# Nanobody variants against the trigger factor PPIase domain

The target is the FKBP-type PPIase domain of trigger factor from Francisella tularensis subsp. novicida.

Target sequence: DDKVTIDFVGKKDGEAFEGGTANDTDVIIGSGQMIPGFEDGIIGMKKGEQKTITVTFPQDYQNKDLAGAETTFDITVKKIQQAELP

Starting nanobody, numbered sequentially along the chain: QVQLVESGGGLVQAGGSLRLSCAVSGRTSSIITLGWFRQAPGKEREFVATINSVGNQTLYADSVKGRFTISRDTAKNMVFLQMNSLKIEDTALYYCAVSRRFLFSPSDFSGEPSYWGQGTQVTVSS

In silico complex, binder last:
Amino acid sequence: DDKVTIDFVGKKDGEAFEGGTANDTDVIIGSGQMIPGFEDGIIGMKKGEQKTITVTFPQDYQNKDLAGAETTFDITVKKIQQAELP
Amino acid sequence: QVQLVESGGGLVQAGGSLRLSCAVSGRTSSIITLGWFRQAPGKEREFVATINSVGNQTLYADSVKGRFTISRDTAKNMVFLQMNSLKIEDTALYYCAVSRRFLFSPSDFSGEPSYWGQGTQVTVSS
Repeated sequence: DDKVTIDFVGKKDGEAFEGGTANDTDVIIGSGQMIPGFEDGIIGMKKGEQKTITVTFPQDYQNKDLAGAETTFDITVKKIQQAELP
Repeated sequence: QVQLVESGGGLVQAGGSLRLSCAVSGRTSSIITLGWFRQAPGKEREFVATINSVGNQTLYADSVKGRFTISRDTAKNMVFLQMNSLKIEDTALYYCAVSRRFLFSPSDFSGEPSYWGQGTQVTVSS
């Protein structure tokens, strides 16, 4: 349930797709905020680390250009914030 | 339990401008995407613009690029739509919407639990 701040560039067929690039995006691990497989791909990354992950969009994704598509995301971890406990 | 209240709609002559506001309240910490949609009578609701929670990534429908600007005031939990060079075809009921998911395209908004406002009418006359 840590909060990870990332930059990423998503690519389909080697080209960045509109909507697949974001900076300073906060992802709460385990929340389901991203497509399946995305959060799993960033587990264990450290601040400042860069990694390319492969994520396949769900077959039933509403955007037909992305449904079932194999994509890659070039991810940079900017910040990791551990969940606070009371 | 997120509440959305739009304001700023009205009647405006073609070529004019309006600024729409949306006040977002309730449990907002999980919201990652905010946006504006519109629906003209007899037509399906269509995407207008989205902005991420940080405010540094925006998407626009081709029909409004260069004329509309989405922005937000994070401290006040507000999102805005500045509409310039309005055309008759911009006439519609405009909805503010938010999502707890990152949207890789505008169509994702319509398929999942999102919170929608009641809408504010924009009417553009010649």

All structures and binding outcomes here are computational predictions, and none has been measured.

## G to N at position 111

In the binder's CDR3, G111 makes a backbone hydrogen bond to target Q62. Swapping it for asparagine leaves predicted affinity essentially unchanged. N111 rests against Q62 instead of bonding to it, and binder V54 loses contact with target D24. The starting sequence remains the baseline.

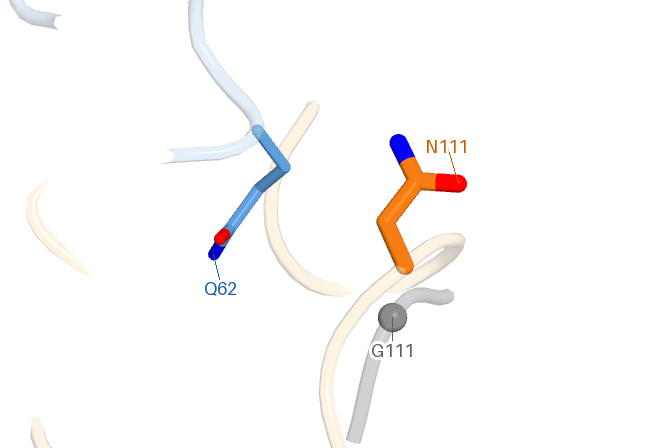
G to N at position 111 beside target Q62, with the old side chain gray, the new one orange and target residues blue. The close-ups each come from a single predicted structure, whose polar contacts are dashed; some don't hold up in repeat predictions, and the text doesn't count them.

## N to L at position 56 and F to H at position 104

Binder N56, in CDR2, hydrogen-bonds to the target's N23 backbone, while F104, in CDR3, sits among target F8, F17, M34, I35, F57 and F73. This design is predicted to bind more weakly and is set aside. It has no reliable pose. Leucine cannot form a side-chain hydrogen bond and histidine is polar for such a hydrophobic pocket, so either could be responsible.

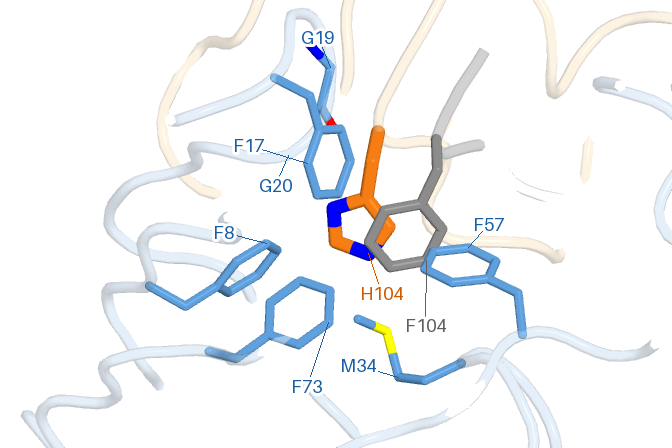
F to H at position 104, overlaid on the earlier design's pose, with target F8, F17, M34, F57 and F73.

## V to S at position 54 and S to R at position 110

The binder's V54 (CDR2) lies against target D24, and its S110 (CDR3) grazes target Q62. Together the swaps are expected to enhance affinity, and both enter the baseline. S54 hydrogen-bonds to the D24 backbone, and R110 makes a backbone hydrogen bond to Q62 as binder G111 loses its own. A small hydroxyl plausibly suits this polar strand, though neither swap is tested alone.

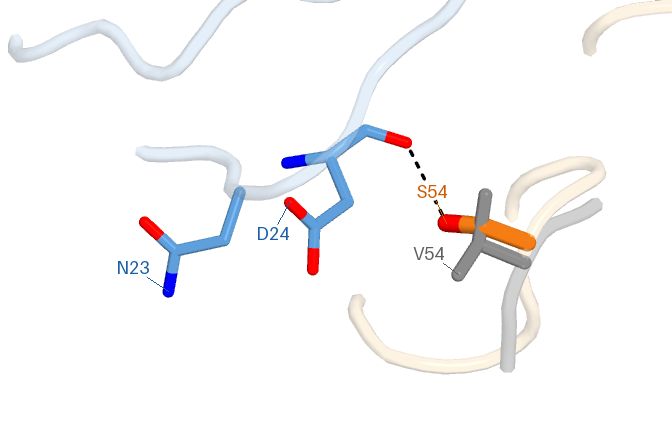
V to S at position 54, with target N23 and D24.

## Q to T at position 57 and S to E at position 107

In CDR2, binder Q57 bonds to the backbone of target G19 and T21 and contacts A22. Binder S107, in CDR3, only brushes target Q62 and N63. The modelled interaction gets stronger, making this design the baseline. T57 keeps the A22 contact and bonds to the target's N23 backbone, where binder N52 also replaces N56 as a partner. E107 hardly reaches N63, so the rearranged CDR2 bonds are a plausible but unproven source of the gain.

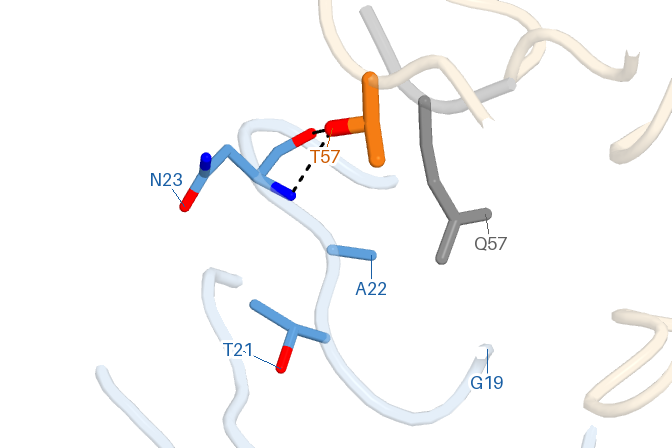
Q to T at position 57, with target G19, T21, A22 and N23.

## S to K at position 54 and G to N at position 111

Binder S54 bonds to the target's D24 backbone, and G111 now has no lasting contact. The pair is expected to reduce affinity, so the baseline stands. K54 gives up that bond, lying against D24 and forming a salt bridge with target D26, while N111 bonds to target Q62. Since N111 was neutral earlier, lysine is the likelier cause: an exposed salt bridge may not repay the lost bond.

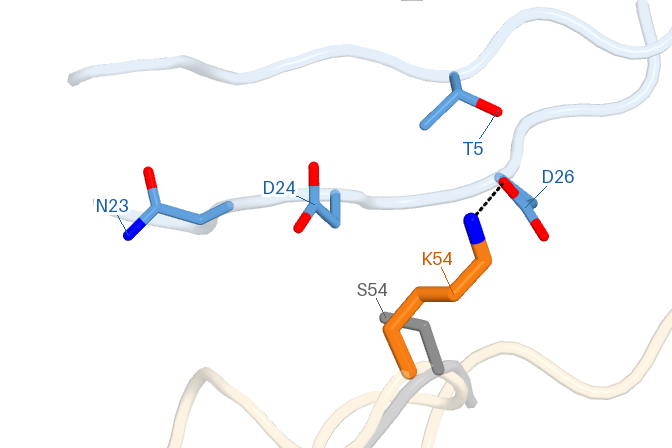
S to K at position 54, with target N23, D24 and D26.

## S to D at position 54, F to I at position 104 and G to S at position 111

In the baseline binder, S54 bonds to target D24, G111 is free of steady contacts, and F104 nestles among target F8, F17, I35, F57, Y61 and F73. Predicted binding is much weaker, and the swaps are dropped. The model cannot place this design with confidence. Aspartate could be repelled by the target's D24 and D26, and isoleucine may underfill the aromatic pocket.

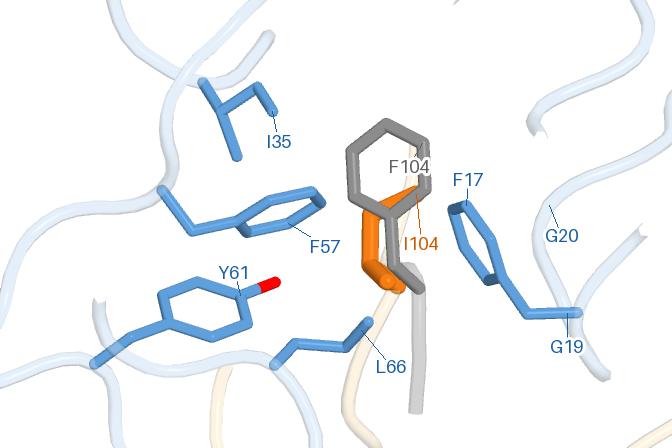
F to I at position 104, with target F17, I35, F57, Y61 and L66.

## I to T at position 32, F to I at position 104 and R to K at position 110

Binder I32, in CDR1, leans on target T25 and Q33, F104 fills the pocket, and R110 skims target Q62. The modelled interaction gets far weaker, leaving the baseline in place. No dependable pose emerges. Sharing I104 with the previous design casts suspicion on the missing ring, although threonine also removes hydrophobic bulk at position 32.

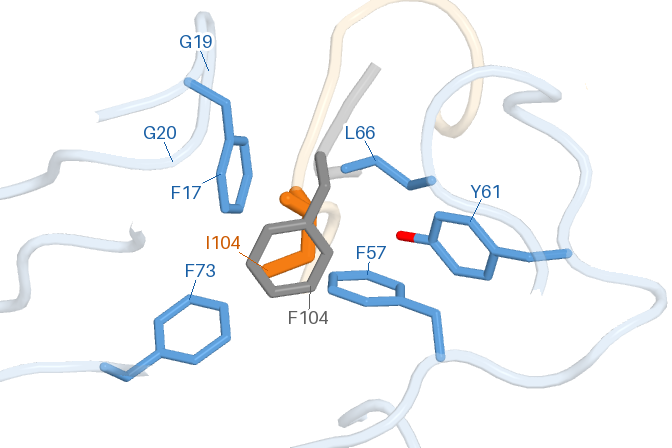
F to I at position 104, with target F17, F57, Y61, L66 and F73.

## S to A at position 30, N to D at position 56 and F to Y at position 104

The binder's S30 (CDR1) makes a backbone hydrogen bond to target Q33, N56 now bonds to target D24, and F104 occupies the pocket. A large drop in affinity is expected, and none of the swaps is kept. A30 preserves the bond, but D56 sits near the like-charged D24. Y104 bonds to the target's I35 backbone while losing contact with F8 and F17. Charge repulsion in this pose and a shifted ring could both contribute.

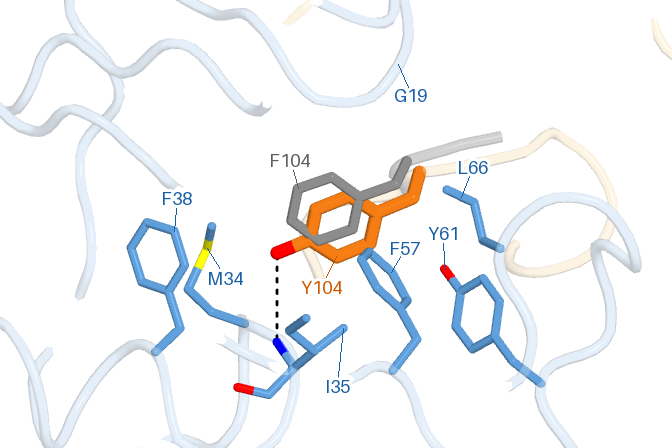
F to Y at position 104, with target M34, I35, F38, F57 and Y61.

## S to D at position 30 and R to D at position 100

Both binder residues meet target Q33, S30 through a backbone hydrogen bond and R100 (CDR3) only lightly. With two aspartates, the design is predicted to bind more weakly and is not retained. The contacts are unchanged and offer no explanation, though added negative charge may be unfavorable against this acidic target.

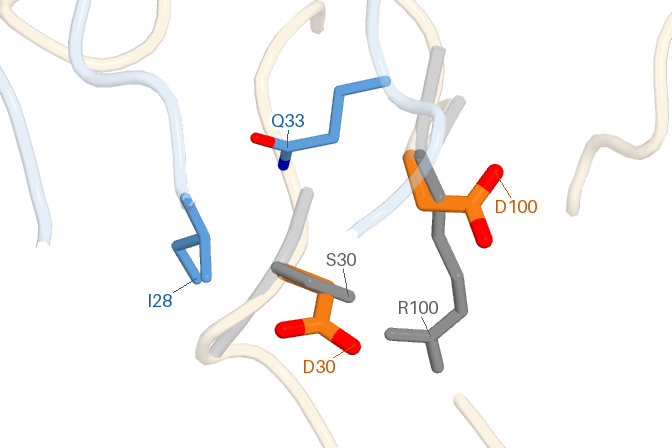
S to D at position 30 and R to D at position 100, with target I28 and Q33.

## S to L at position 54 and L to A at position 59

Within the binder's CDR2, S54 bonds to the target's D24 backbone and L59 lies against target E18. These swaps are expected to reduce affinity sharply, so the baseline is unchanged. The pose is too uncertain to interpret. Leucine lacks serine's hydroxyl and alanine may fall short of E18, but their effects cannot be separated.

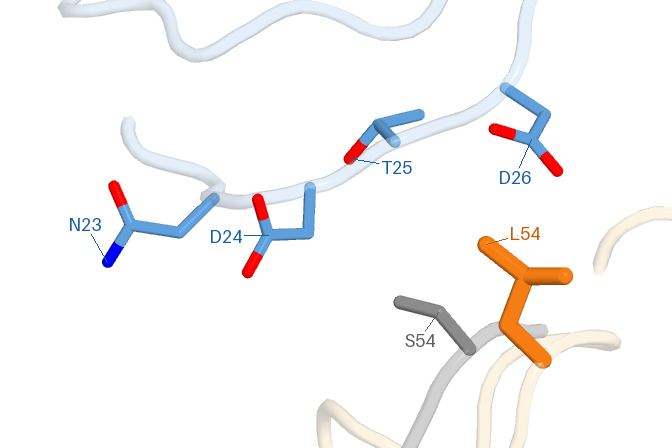
S to L at position 54, with target N23, D24, T25 and D26.

## L to N at position 103 and D to E at position 108

In CDR3, binder L103 grazes target G19, and D108 both touches and hydrogen-bonds to target Y61. Predicted affinity stays about level, and the baseline holds. N103 remains peripheral, E108 moves to target Q62 and N63, and binder F104 gains a backbone bond to Y61. The exchanged contacts may roughly cancel.

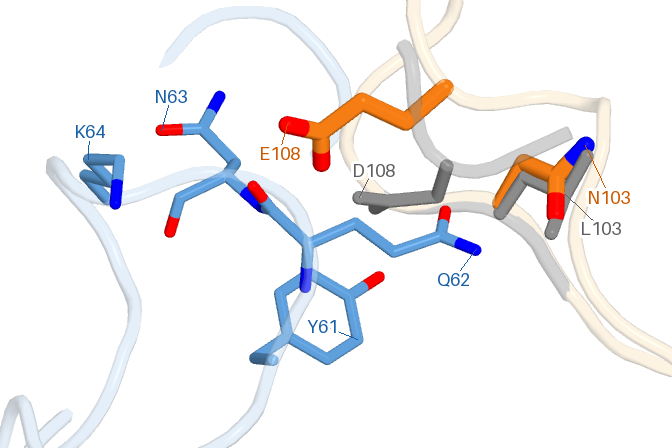
D to E at position 108 and L to N at position 103, with target Y61, Q62, N63 and K64.

## R to L at position 100

Binder R100 makes only glancing contact with target Q33. With leucine here, the modelled interaction gets weaker, and arginine stays. L100 touches Q33 just as lightly, so contacts do not explain the loss. Both replacements tried here remove a positive charge, which may attract the acidic target from a distance.

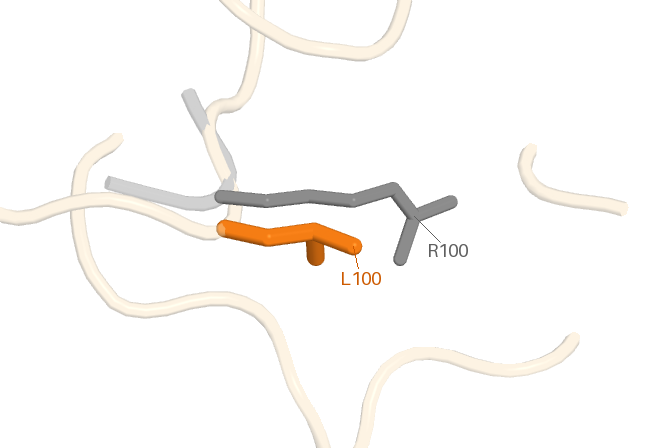
R to L at position 100, with no target residue near enough to draw.

## F to E at position 102

Binder F102, in CDR3, contacts target F8, A22, T25 and M34 and shares a backbone-to-backbone hydrogen bond with Q33. The glutamate design is predicted to bind far more weakly and is discarded. It yields no trustworthy pose, probably because a charged side chain cannot replace a ring on this largely nonpolar patch.

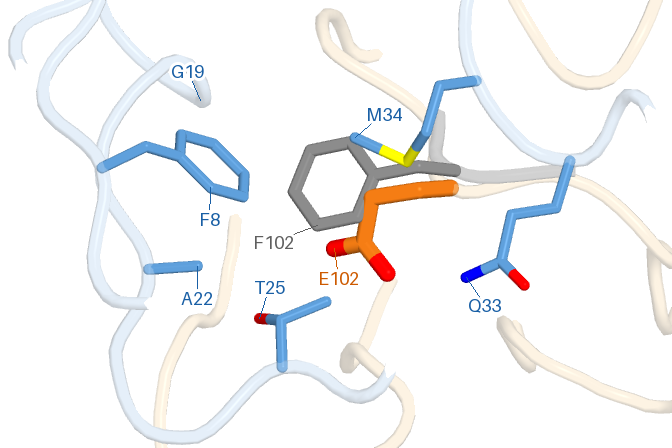
F to E at position 102, with target F8, A22, T25, Q33 and M34.

## I to L at position 32, N to D at position 56 and P to V at position 113

The binder's I32 rests on target T25 and Q33, N56 bonds to target D24, and P113 (CDR3) has no stable contact. This combination is expected to enhance affinity and becomes the baseline. L32 keeps both contacts, and V113 stays off the interface. D56 now bonds to the side chain and backbone of target N23, rather than facing D24 as it did earlier. Binder S54 shifts its bond to the N23 backbone, N52 loses its bond there, and T57 gains one to the target's T21 backbone. This reorganized network may explain the gain, but no swap is isolated.

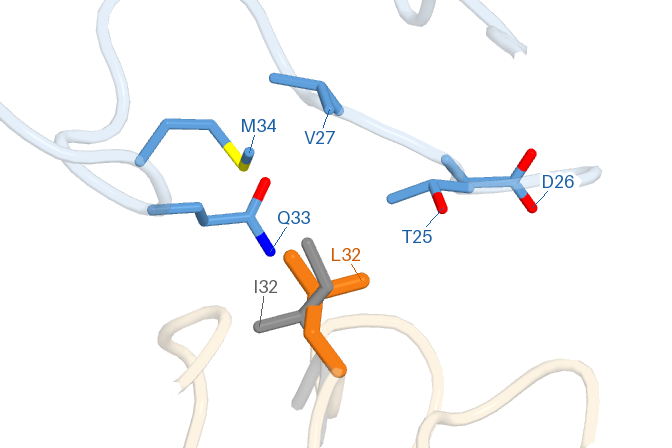
I to L at position 32, with target T25, D26, Q33 and M34.

## L to I at position 103

Binder L103, between the two CDR3 phenylalanines, now has no consistent target contact. With isoleucine, the design is predicted to bind more tightly, and the swap joins the baseline. I103 only skims target G19, but binder D108 gains a bond to the target's Q62 backbone. The effect is probably indirect, with the beta-branched side chain perhaps steadying the loop.

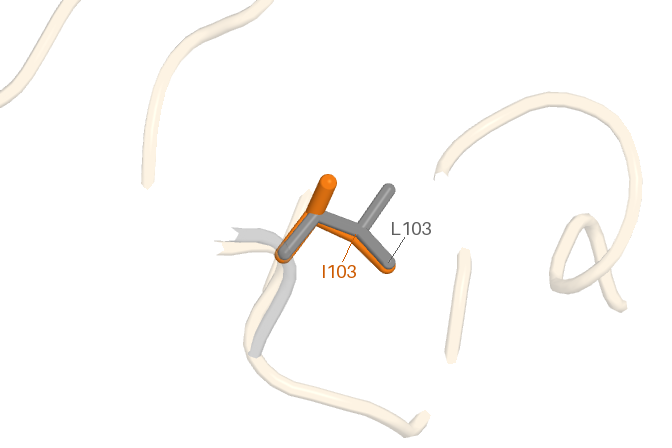
L to I at position 103, with no target residue within drawing range.

## L to A at position 32

Binder L32 lies against target T25 and Q33. Shortening it to alanine makes the modelled interaction much weaker, so leucine is kept. A32 scarcely reaches Q33, binder D108 loses its Q62 contacts, and binder F104 loses target G20. New contacts with target T25 and E18 do not compensate, suggesting that bulk here helps seat the binder.

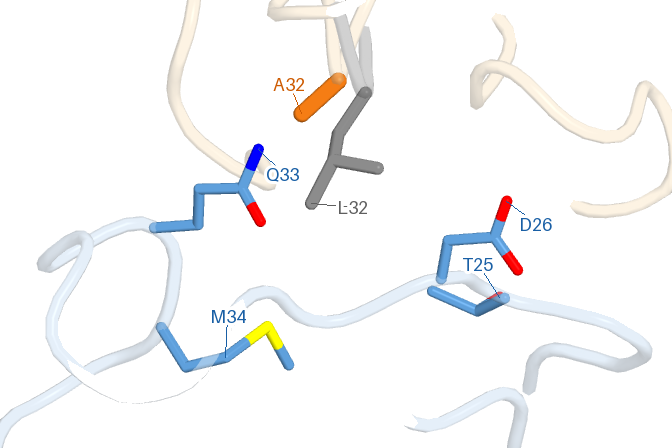
L to A at position 32, with target T25, D26, Q33 and M34.

## The best design and what the target favors

The best design carries L32, S54, D56, T57, I103, E107, R110 and V113. It has a confidently modelled interface and is predicted to bind far more tightly than the starting nanobody.

Final sequence: QVQLVESGGGLVQAGGSLRLSCAVSGRTSSILTLGWFRQAPGKEREFVATINSSGDTTLYADSVKGRFTISRDTAKNMVFLQMNSLKIEDTALYYCAVSRRFIFSPEDFRGEVSYWGQGTQVTVSS

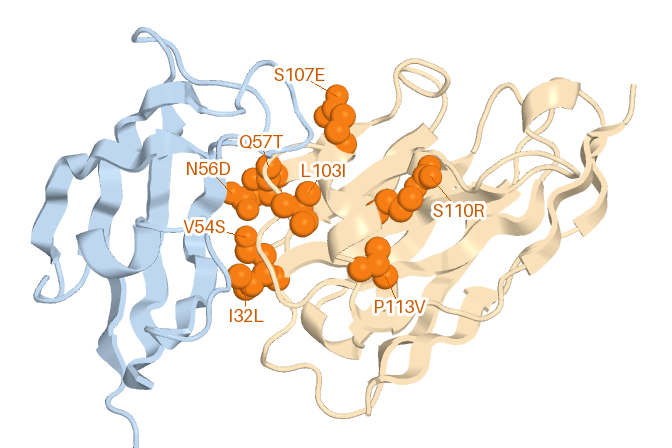
The final complex, with the target pale blue, the binder pale orange and side chains that differ from the start as orange spheres.

The predictions favor two binder phenylalanines at the core: F102 against target F8, A22 and M34, and F104 in the pocket lined by target F8, F17, I35, F57 and F73. Every design replacing either fares worse, although F104 is never changed alone. Binder position 32 favors a sizeable aliphatic side chain against target T25 and Q33.

Around this core, the models prefer short polar side chains at binder positions 54, 56 and 57, bonding to the target strand from T21 to D24, with E107 and D108 engaging the target's Y61 to N63 loop. They also favor isoleucine at 103 and arginine at 100, despite little direct side-chain contact. They argue against glutamate at 102, alanine at 32 and loss of the positive charge at 100 and, less certainly, against bulky or charged residues at 54 or an acidic side chain facing target D24.